Designing a minibinder against a DUF4288 protein from Hahella

How does a small protein hold on to a surface where oily side chains lie among charges of both signs? That is the problem posed by our target, a DUF4288 domain-containing protein from Hahella. Its site combines a strand edge, acidic loops and helices bearing lysine and arginine, and any polar group that a binder covers needs a substitute for the water it loses.

Here is the target: MKIFWVIDTKVTALEGCGLSDDGSTYIFGRTVVPASTEEEAVSALKAHFDQGRIQLEEVISVVAYDEGDWSSDRHLLSKAYRLAKATNDIRSAAFISERSRDYTERKQQGLLDEEK

And here is our 63-residue starting binder: MERIEIYKDKNGNTYVITIIEEGDRLTVSIHGFDKNGEPFGYRYFEIEKAEESELDEFIEEVI

Modelled complex:
């Protein structure tokens, strides 16, 4: 019996991975992980990232998909969830750099002029 | 196969979008530049080739 865990992570890209660089130190990912427990999900994700040359710096949150509020998601979570359910496998949503997250945060706080 | 597309949003940001096809998957990398030309973001996701007709919607969600 498996739960689909949504895990928010802070990562760095190791040499040879497909992620790029915009001058940010860190990249933030959101990944759907099928597992029976939270601890199993985090362990599976770390192994998955290690295989892809993604260094896991921090697990920011772990929330079961059915228990979370995803109304503010900008990572394409629903797509990743559908694929994870269809394949019963780990699926990452979009990765967003630290600078991208800082921009979104300022925008949501009304610190940017978004319209002219 | 690799292609590059340019997208501009209504806030004056420019996004350089690199799409790489590898088999039945597309890898999408987005490099954003603000209205002053300063880099402000990088976003990355993968889609299945069957989902390519929805690509513009996926891009709009992450930017």
């Amino acid at each position: 019996m498996k739960i689909f865990w949504v895990i928010d992570t802070k990562v760095t890209a190791l040499e040879g991975c497909g992620l790029s660089d915009d001058g940010s130190t860190y990249i933030f990912g959101r990944t759907v992980v099928p597992a029976s427990t939270e601890e199993e999900a985090v362990s599976a994700l770390k192994a998955h990232f290690d295989q892809g040359r993604i260094q896991l710096e921090e697990v920011i949150s772990v929330v079961a998909y059915d228990e979370g509020d995803w109304s503010s998601d900008r990572h394409l979570l629903s797509k990743a969830y559908r694929l994870a359910k269809a394949t019963n496998d780990i699926r990452s949503a979009a990765f967003i750099s630290e600078r991208s997250r800082d921009y979104t945060e300022r925008k949501q706080q009304g610190l940017l002029d978004e319209e002219k | 196969m690799e292609r590059i597309e340019i997208y501009k949003d209504k806030n004056g940001n420019t996004y350089v979008i690199t799409i790489i096809e590898e088999g039945d998957r597309l890898t999408v990398s987005i490099h954003g530049f603000d209205k002053n030309g300063e880099p402000f973001g990088y976003r990355y996701f993968e889609i299945e080739k069957a989902e390519e007709s929805e690509l513009d919607e996926f891009i709009e969600e992450v930017i």

All the structures and binding effects we will discuss are computed rather than measured, and they may be mistaken.

At the outset, the binder's fourth strand pairs with the target's backbone, Tyr42 with target Ser97 and Tyr44 with target Phe95, while its helix rests against target Leu76 and Lys79. We compare each variant with the parent, meaning the best design so far. Substitutions are always in the binder.

1. We begin with G23D, R25K and G41A, and predicted affinity is about the same. Lys25 avoids the old arginine's close approach to target Arg91, Ala41 preserves a backbone hydrogen bond to target Asp22, and loop position 23 has no lasting contact either way. Removing that like-charge pairing brings no evident benefit in this combination, so we keep the starting design.

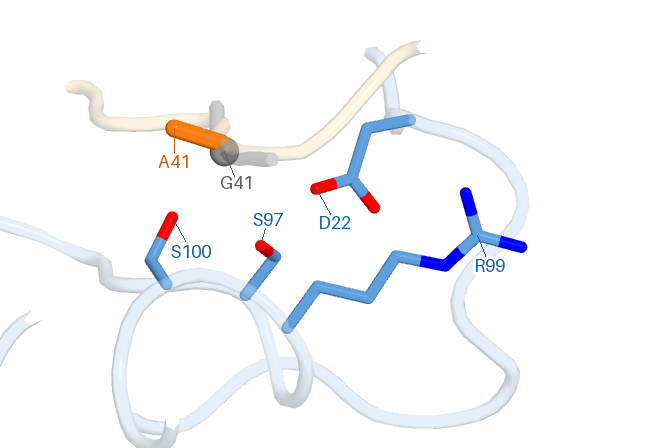
G41A, with the old residue in gray, the new one in orange, and target Asp22, Ser97, Arg99 and Ser100 in blue. The close-ups each come from a single predicted structure, whose polar contacts are dashed; the discussion ignores those that don't recur across predictions.

2. F58Y, in the helix, leaves the modelled interaction essentially unchanged. Either ring lies against target Leu76 and Lys79, so the added hydroxyl seems to be tolerated without contributing. Phenylalanine stays.

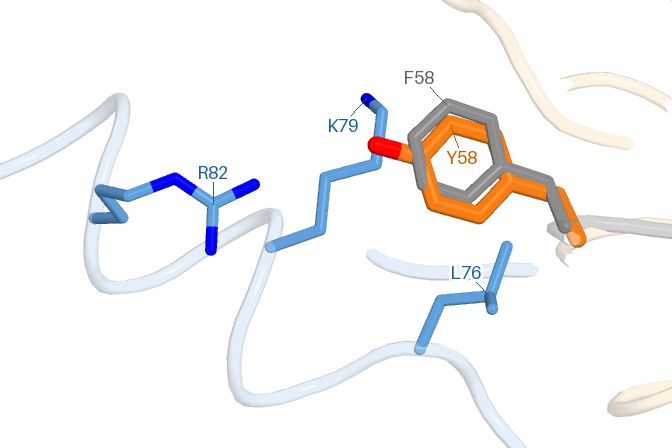
F58Y beside target Leu76, Lys79 and Arg82.

3. The variant with Y42Q and E61D is predicted to bind more weakly, and we drop it. In the parent, Tyr42 nestles against target Leu19, Ser20 and Asp22, while Glu61 meets target Arg74 and Leu76. The variant cannot be placed reliably, so its contacts are unknown. Losing the tyrosine ring is a plausible cause, but we cannot separate the substitutions.

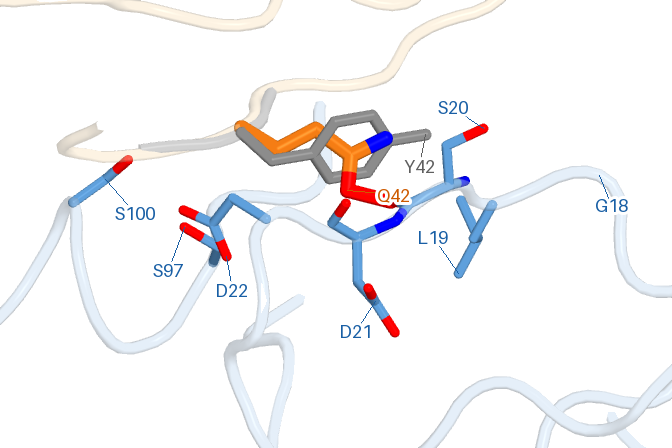
Y42Q with the target loop from Gly18 to Asp22, plus Ser97 and Ser100.

4. Together, N13M, F45L and E60D have a neutral predicted effect. Met13 exchanges a hydrogen bond to target Tyr103 for packing, Leu45 keeps target Ala94 but loses Leu76, and position 60 still only grazes target Arg74. New hydrogen bonds elsewhere, to target Tyr103 and Lys107, may offset the losses. The parent stands.

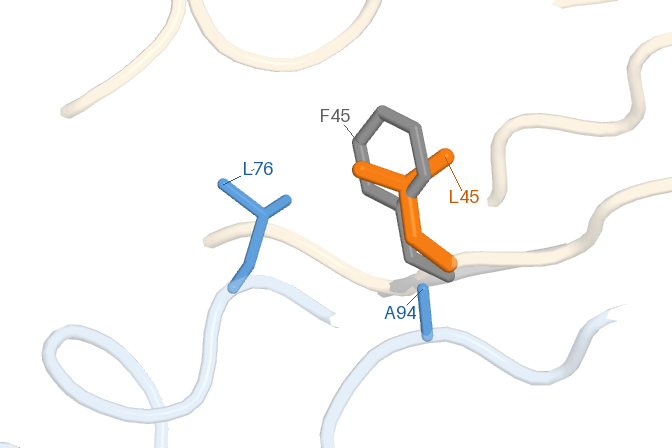
F45L near target Leu76 and Ala94.

5. With N11Y, predicted affinity rises. The asparagine in this binder loop only brushes the target, whereas tyrosine settles against target Leu112, Asp113 and Glu114. Next door, binder Lys10 gains a salt bridge to target Glu114 and a backbone hydrogen bond with Glu115. The broad ring probably helps the two loops fit together, and this variant becomes the parent.

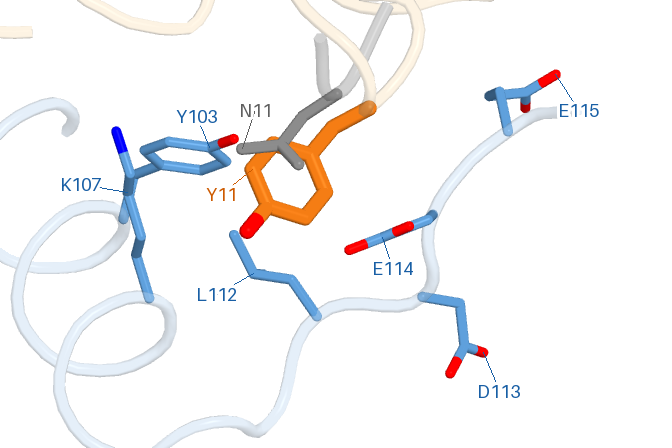
N11Y among target Tyr103, Lys107 and Leu112 through Glu115.

6. Next come I20T, R43I and E61Q, and the modelled interaction gets stronger. Ile43, on the pairing strand, gives up a hydrogen bond to target Ser100 but offers target Ile96 a nonpolar partner. Gln61 stays against target Leu76 and removes a negative charge near Asp73, though the contact with Arg74 goes. Either substitution could help, while position 20 has no steady contact. We carry all three forward.

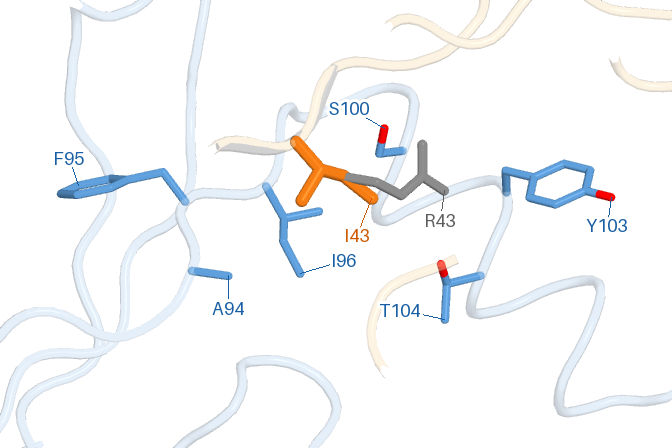
R43I with target Ala94, Phe95, Ile96 and Ser100.

7. For I47R with V62E, the predicted effect is negative. Arg47 still lies against target Lys79, but now brings a like charge to it. Glu62 largely loses valine's contact with target Leu76, and other binder contacts with Leu76 and Lys79 disappear too. Charge seems a poor replacement for hydrocarbon at one or both positions, and we keep neither substitution.

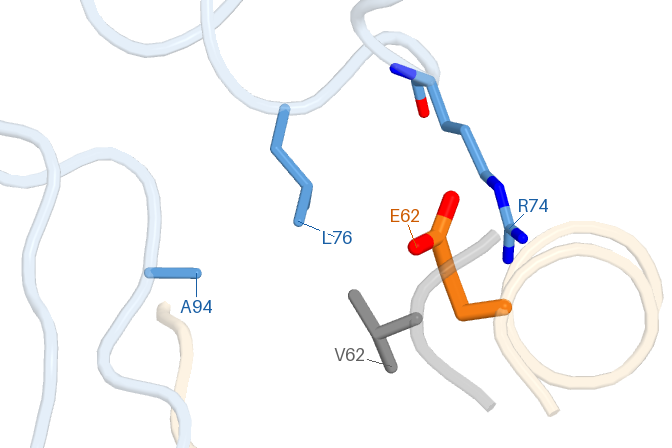
V62E alongside target Arg74, Leu76 and Ala94.

8. S29E and P39I give a variant that is predicted to bind more tightly. Ile39, in the loop before the pairing strand, retains the backbone hydrogen bond to target Arg99 and adds packing against Asp22. Glu29 just reaches target Gly18 and Ser20. The added packing is a reasonable explanation, although neither substitution is tested alone. Both enter the parent.

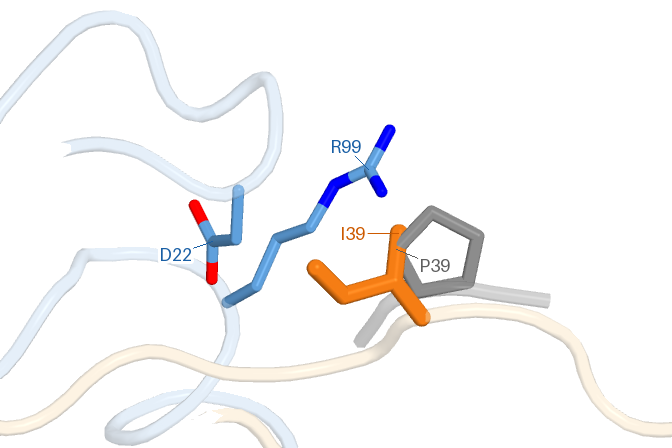
P39I next to target Asp22 and Arg99.

9. With Y11D, G41F and I43N, predicted affinity falls sharply. Asp11 forms a salt bridge to target Lys107, but the tyrosine's packing is gone, as are binder Lys10's links to target Glu114 and Glu115. Asn43 hardly reaches target Ile96, while the bulky Phe41 meets Ser100. Apparently the new contacts cannot repay what is lost, and we discard the variant.

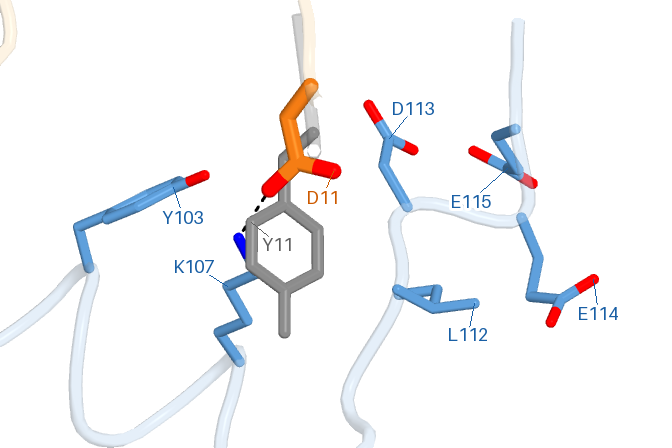
Y11D among target Tyr103, Lys107 and Leu112 through Glu115.

10. Pairing Y7R with F58Y makes no real difference to predicted affinity. Position 7, on the first strand, has no persistent target contact, and Tyr58 again covers target Leu76 and Lys79. Binder Glu51 loses its packing against that lysine at no apparent net cost. The parent is unchanged.

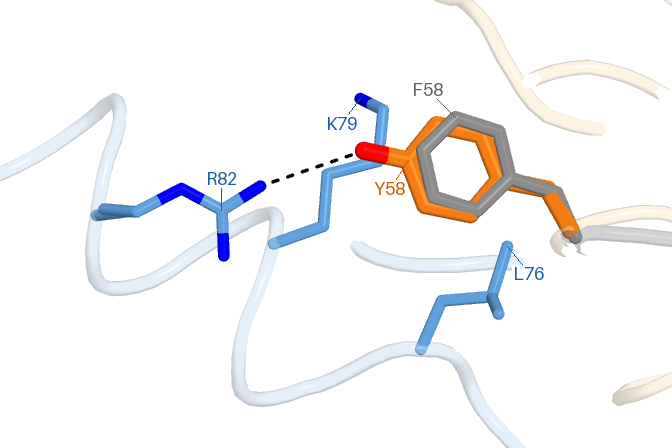
F58Y with target Leu76, Lys79 and Arg82.

11. Now take Y7R and F58Y with I63L: predicted affinity again holds level. Positions 7 and 58 behave as before, and the terminal Leu63 hydrogen bonds through its backbone to target Arg74 as well as Lys107. An extra bond at a chain end may be worth little when water can serve equally well. None of these is retained.

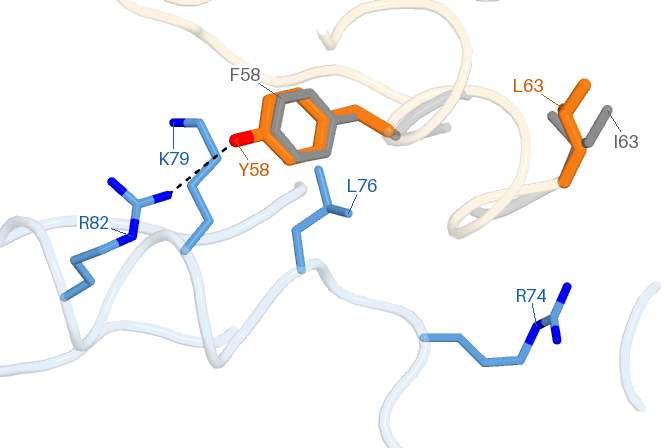
F58Y and I63L with target Arg74, Leu76, Lys79 and Arg82.

12. After M1P, I19V and T27I, predicted affinity is higher. None of these positions makes steady contact with the target before or after, so the contacts do not explain the gain. An effect on the binder's own fold is possible, but that is conjecture. All three pass into the new parent.

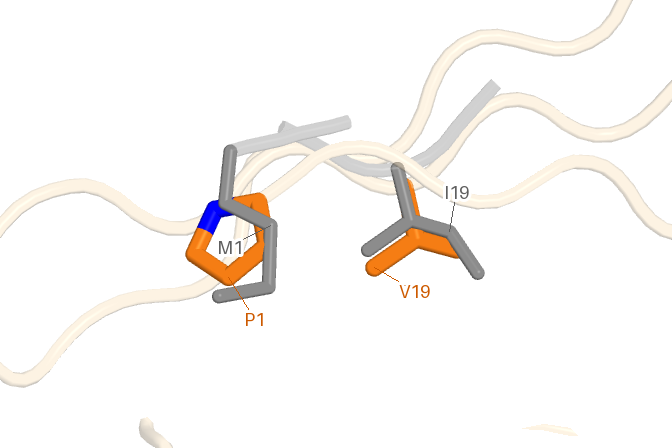
M1P and I19V, with no target residue near enough to be drawn.

13. K10H and Y15I leave the modelled interaction about as strong as before. His10 preserves the backbone hydrogen bond with target Glu115 but loses the salt bridge to Glu114, and Ile15 loses a glancing contact with target Tyr103. Binder Glu51's bridge to target Arg82 also goes. These ion pairs therefore look dispensable, but with no gain we stay with the parent.

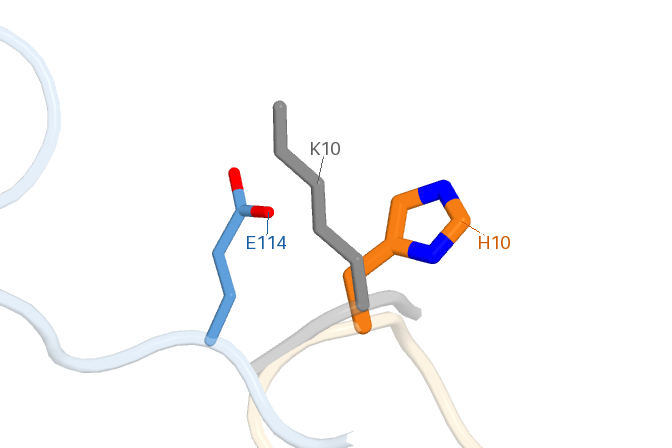
K10H beside target Glu114.

14. On its own, I47E lowers predicted affinity. Isoleucine rests against target Lys79, whereas glutamate scarcely meets it despite the opposite charge. Binder Glu51 also loses its salt bridge to that lysine, and new contacts from binder Glu48 to target Leu83 and Arg91 do not compensate. Remember that lysine has a long hydrocarbon stem, which is probably what position 47 needs to match. We keep isoleucine.

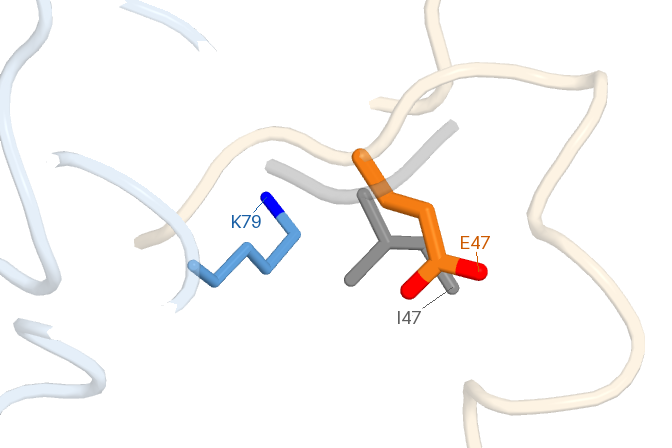
I47E next to target Lys79.

15. Combine Y11M, Y42H and E51Y, and the modelled interaction gets much weaker. The binder shifts on the target. Met11 makes no lasting contact, binder Lys10 lets go of the acidic loop, and His42 keeps only packing against target Asp22, losing the strand pairing with Ser97. Tyr51 trades its salt bridges for contacts with target Lys79, Leu83 and Ser92. Losing both original tyrosines probably matters, though the shift makes blame hard to assign. The parent stays.

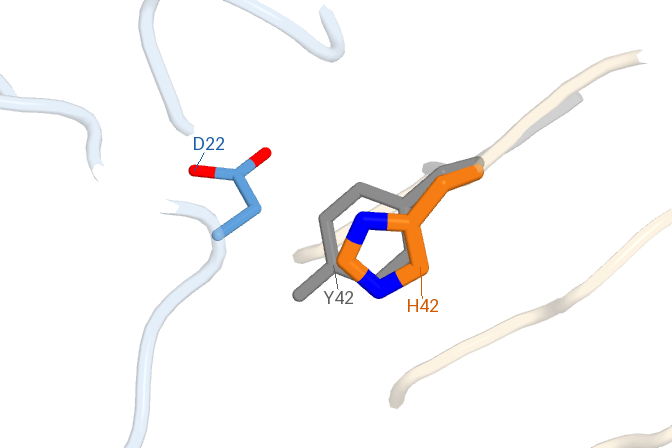
Y42H near target Asp22, with the old binder laid onto the new pose.

16. The predicted effect of K10H, H31N and F58L is negative. His10 again loses target Glu114, Asn31 loses faint contacts with target Ser20 and Asp21, and Leu58 reaches target Leu76 but no longer Lys79. Since K10H is tolerated in variant 13, suspicion falls on the other two, perhaps especially the missing ring at 58. We set this variant aside.

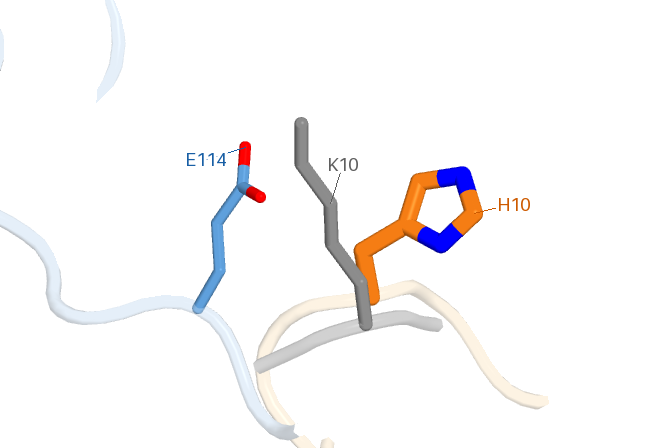
K10H with target Glu114.

17. With I47L, the binder is predicted to bind about as tightly as the parent, which we retain. Leucine maintains the packing against target Lys79, supporting the idea that hydrocarbon matters here more than exact branching. Binder Glu48 again picks up target Leu83 and Arg91, with no net advantage.

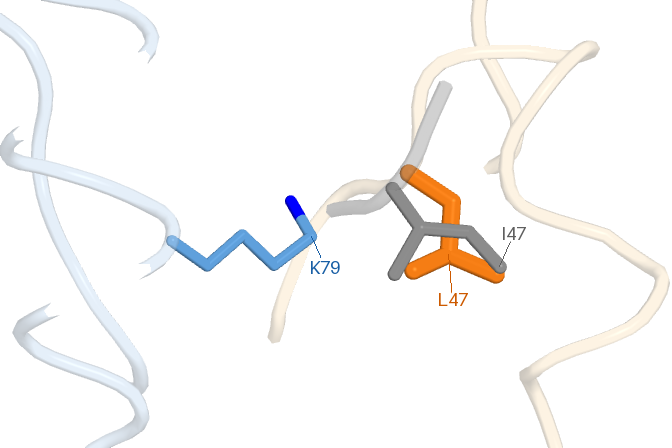
I47L beside target Lys79.

18. F40M has little predicted effect. At the start of the pairing strand, methionine leans on target Tyr103 as phenylalanine does, suggesting that a flexible nonpolar chain can stand in for this ring. The parent keeps Phe40.

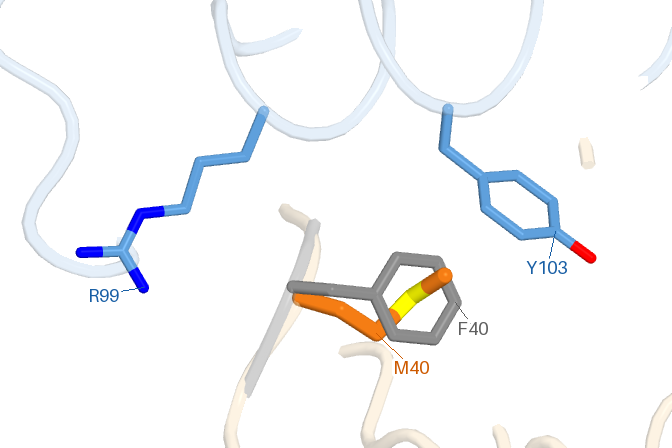
F40M near target Arg99 and Tyr103.

The best design overall is variant 12, which carries M1P, N11Y, I19V, I20T, T27I, S29E, P39I, R43I and E61Q. Its predicted affinity is far higher than that of the starting binder, and its interface is modelled with confidence.

Here is its sequence: PERIEIYKDKYGNTYVITVTEEGDRLIVEIHGFDKNGEIFGYIYFEIEKAEESELDEFIEQVI

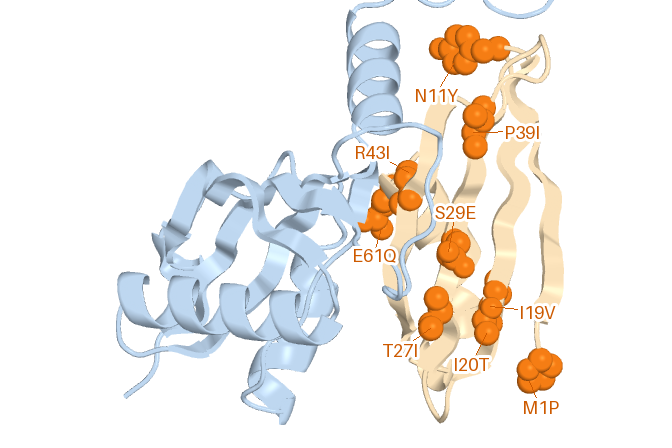
The whole final complex, with the target in pale blue, the binder in pale orange and the side chains that differ from the start as orange spheres.

So what does this target want? The predictions favor a binder strand paired with target Phe95 and Ser97, carrying aromatic Tyr42 and Tyr44 against target Leu19 and a nonpolar Ile43 against Ile96. They also favor tyrosine at binder position 11, lying along target Leu112 to Glu114, the only gain traced to a single substitution. Support for binder Ile39, Tyr42, Ile43 and a neutral Gln61 comes from combined substitutions, and for Tyr44 from contacts alone.

Around target Leu76 and Lys79, the predictions favor nonpolar cover from the binder: isoleucine or leucine at 47, probably an aromatic ring at 58, and valine at 62. Position 40 accepts phenylalanine or methionine. They argue against charge at 47, and less directly against charge at 62, a small polar residue at 43, or giving up the tyrosines at 11 and 42. For all the charge on this surface, well-fitted side chains and backbone pairing appear to do more for predicted binding than additional salt bridges.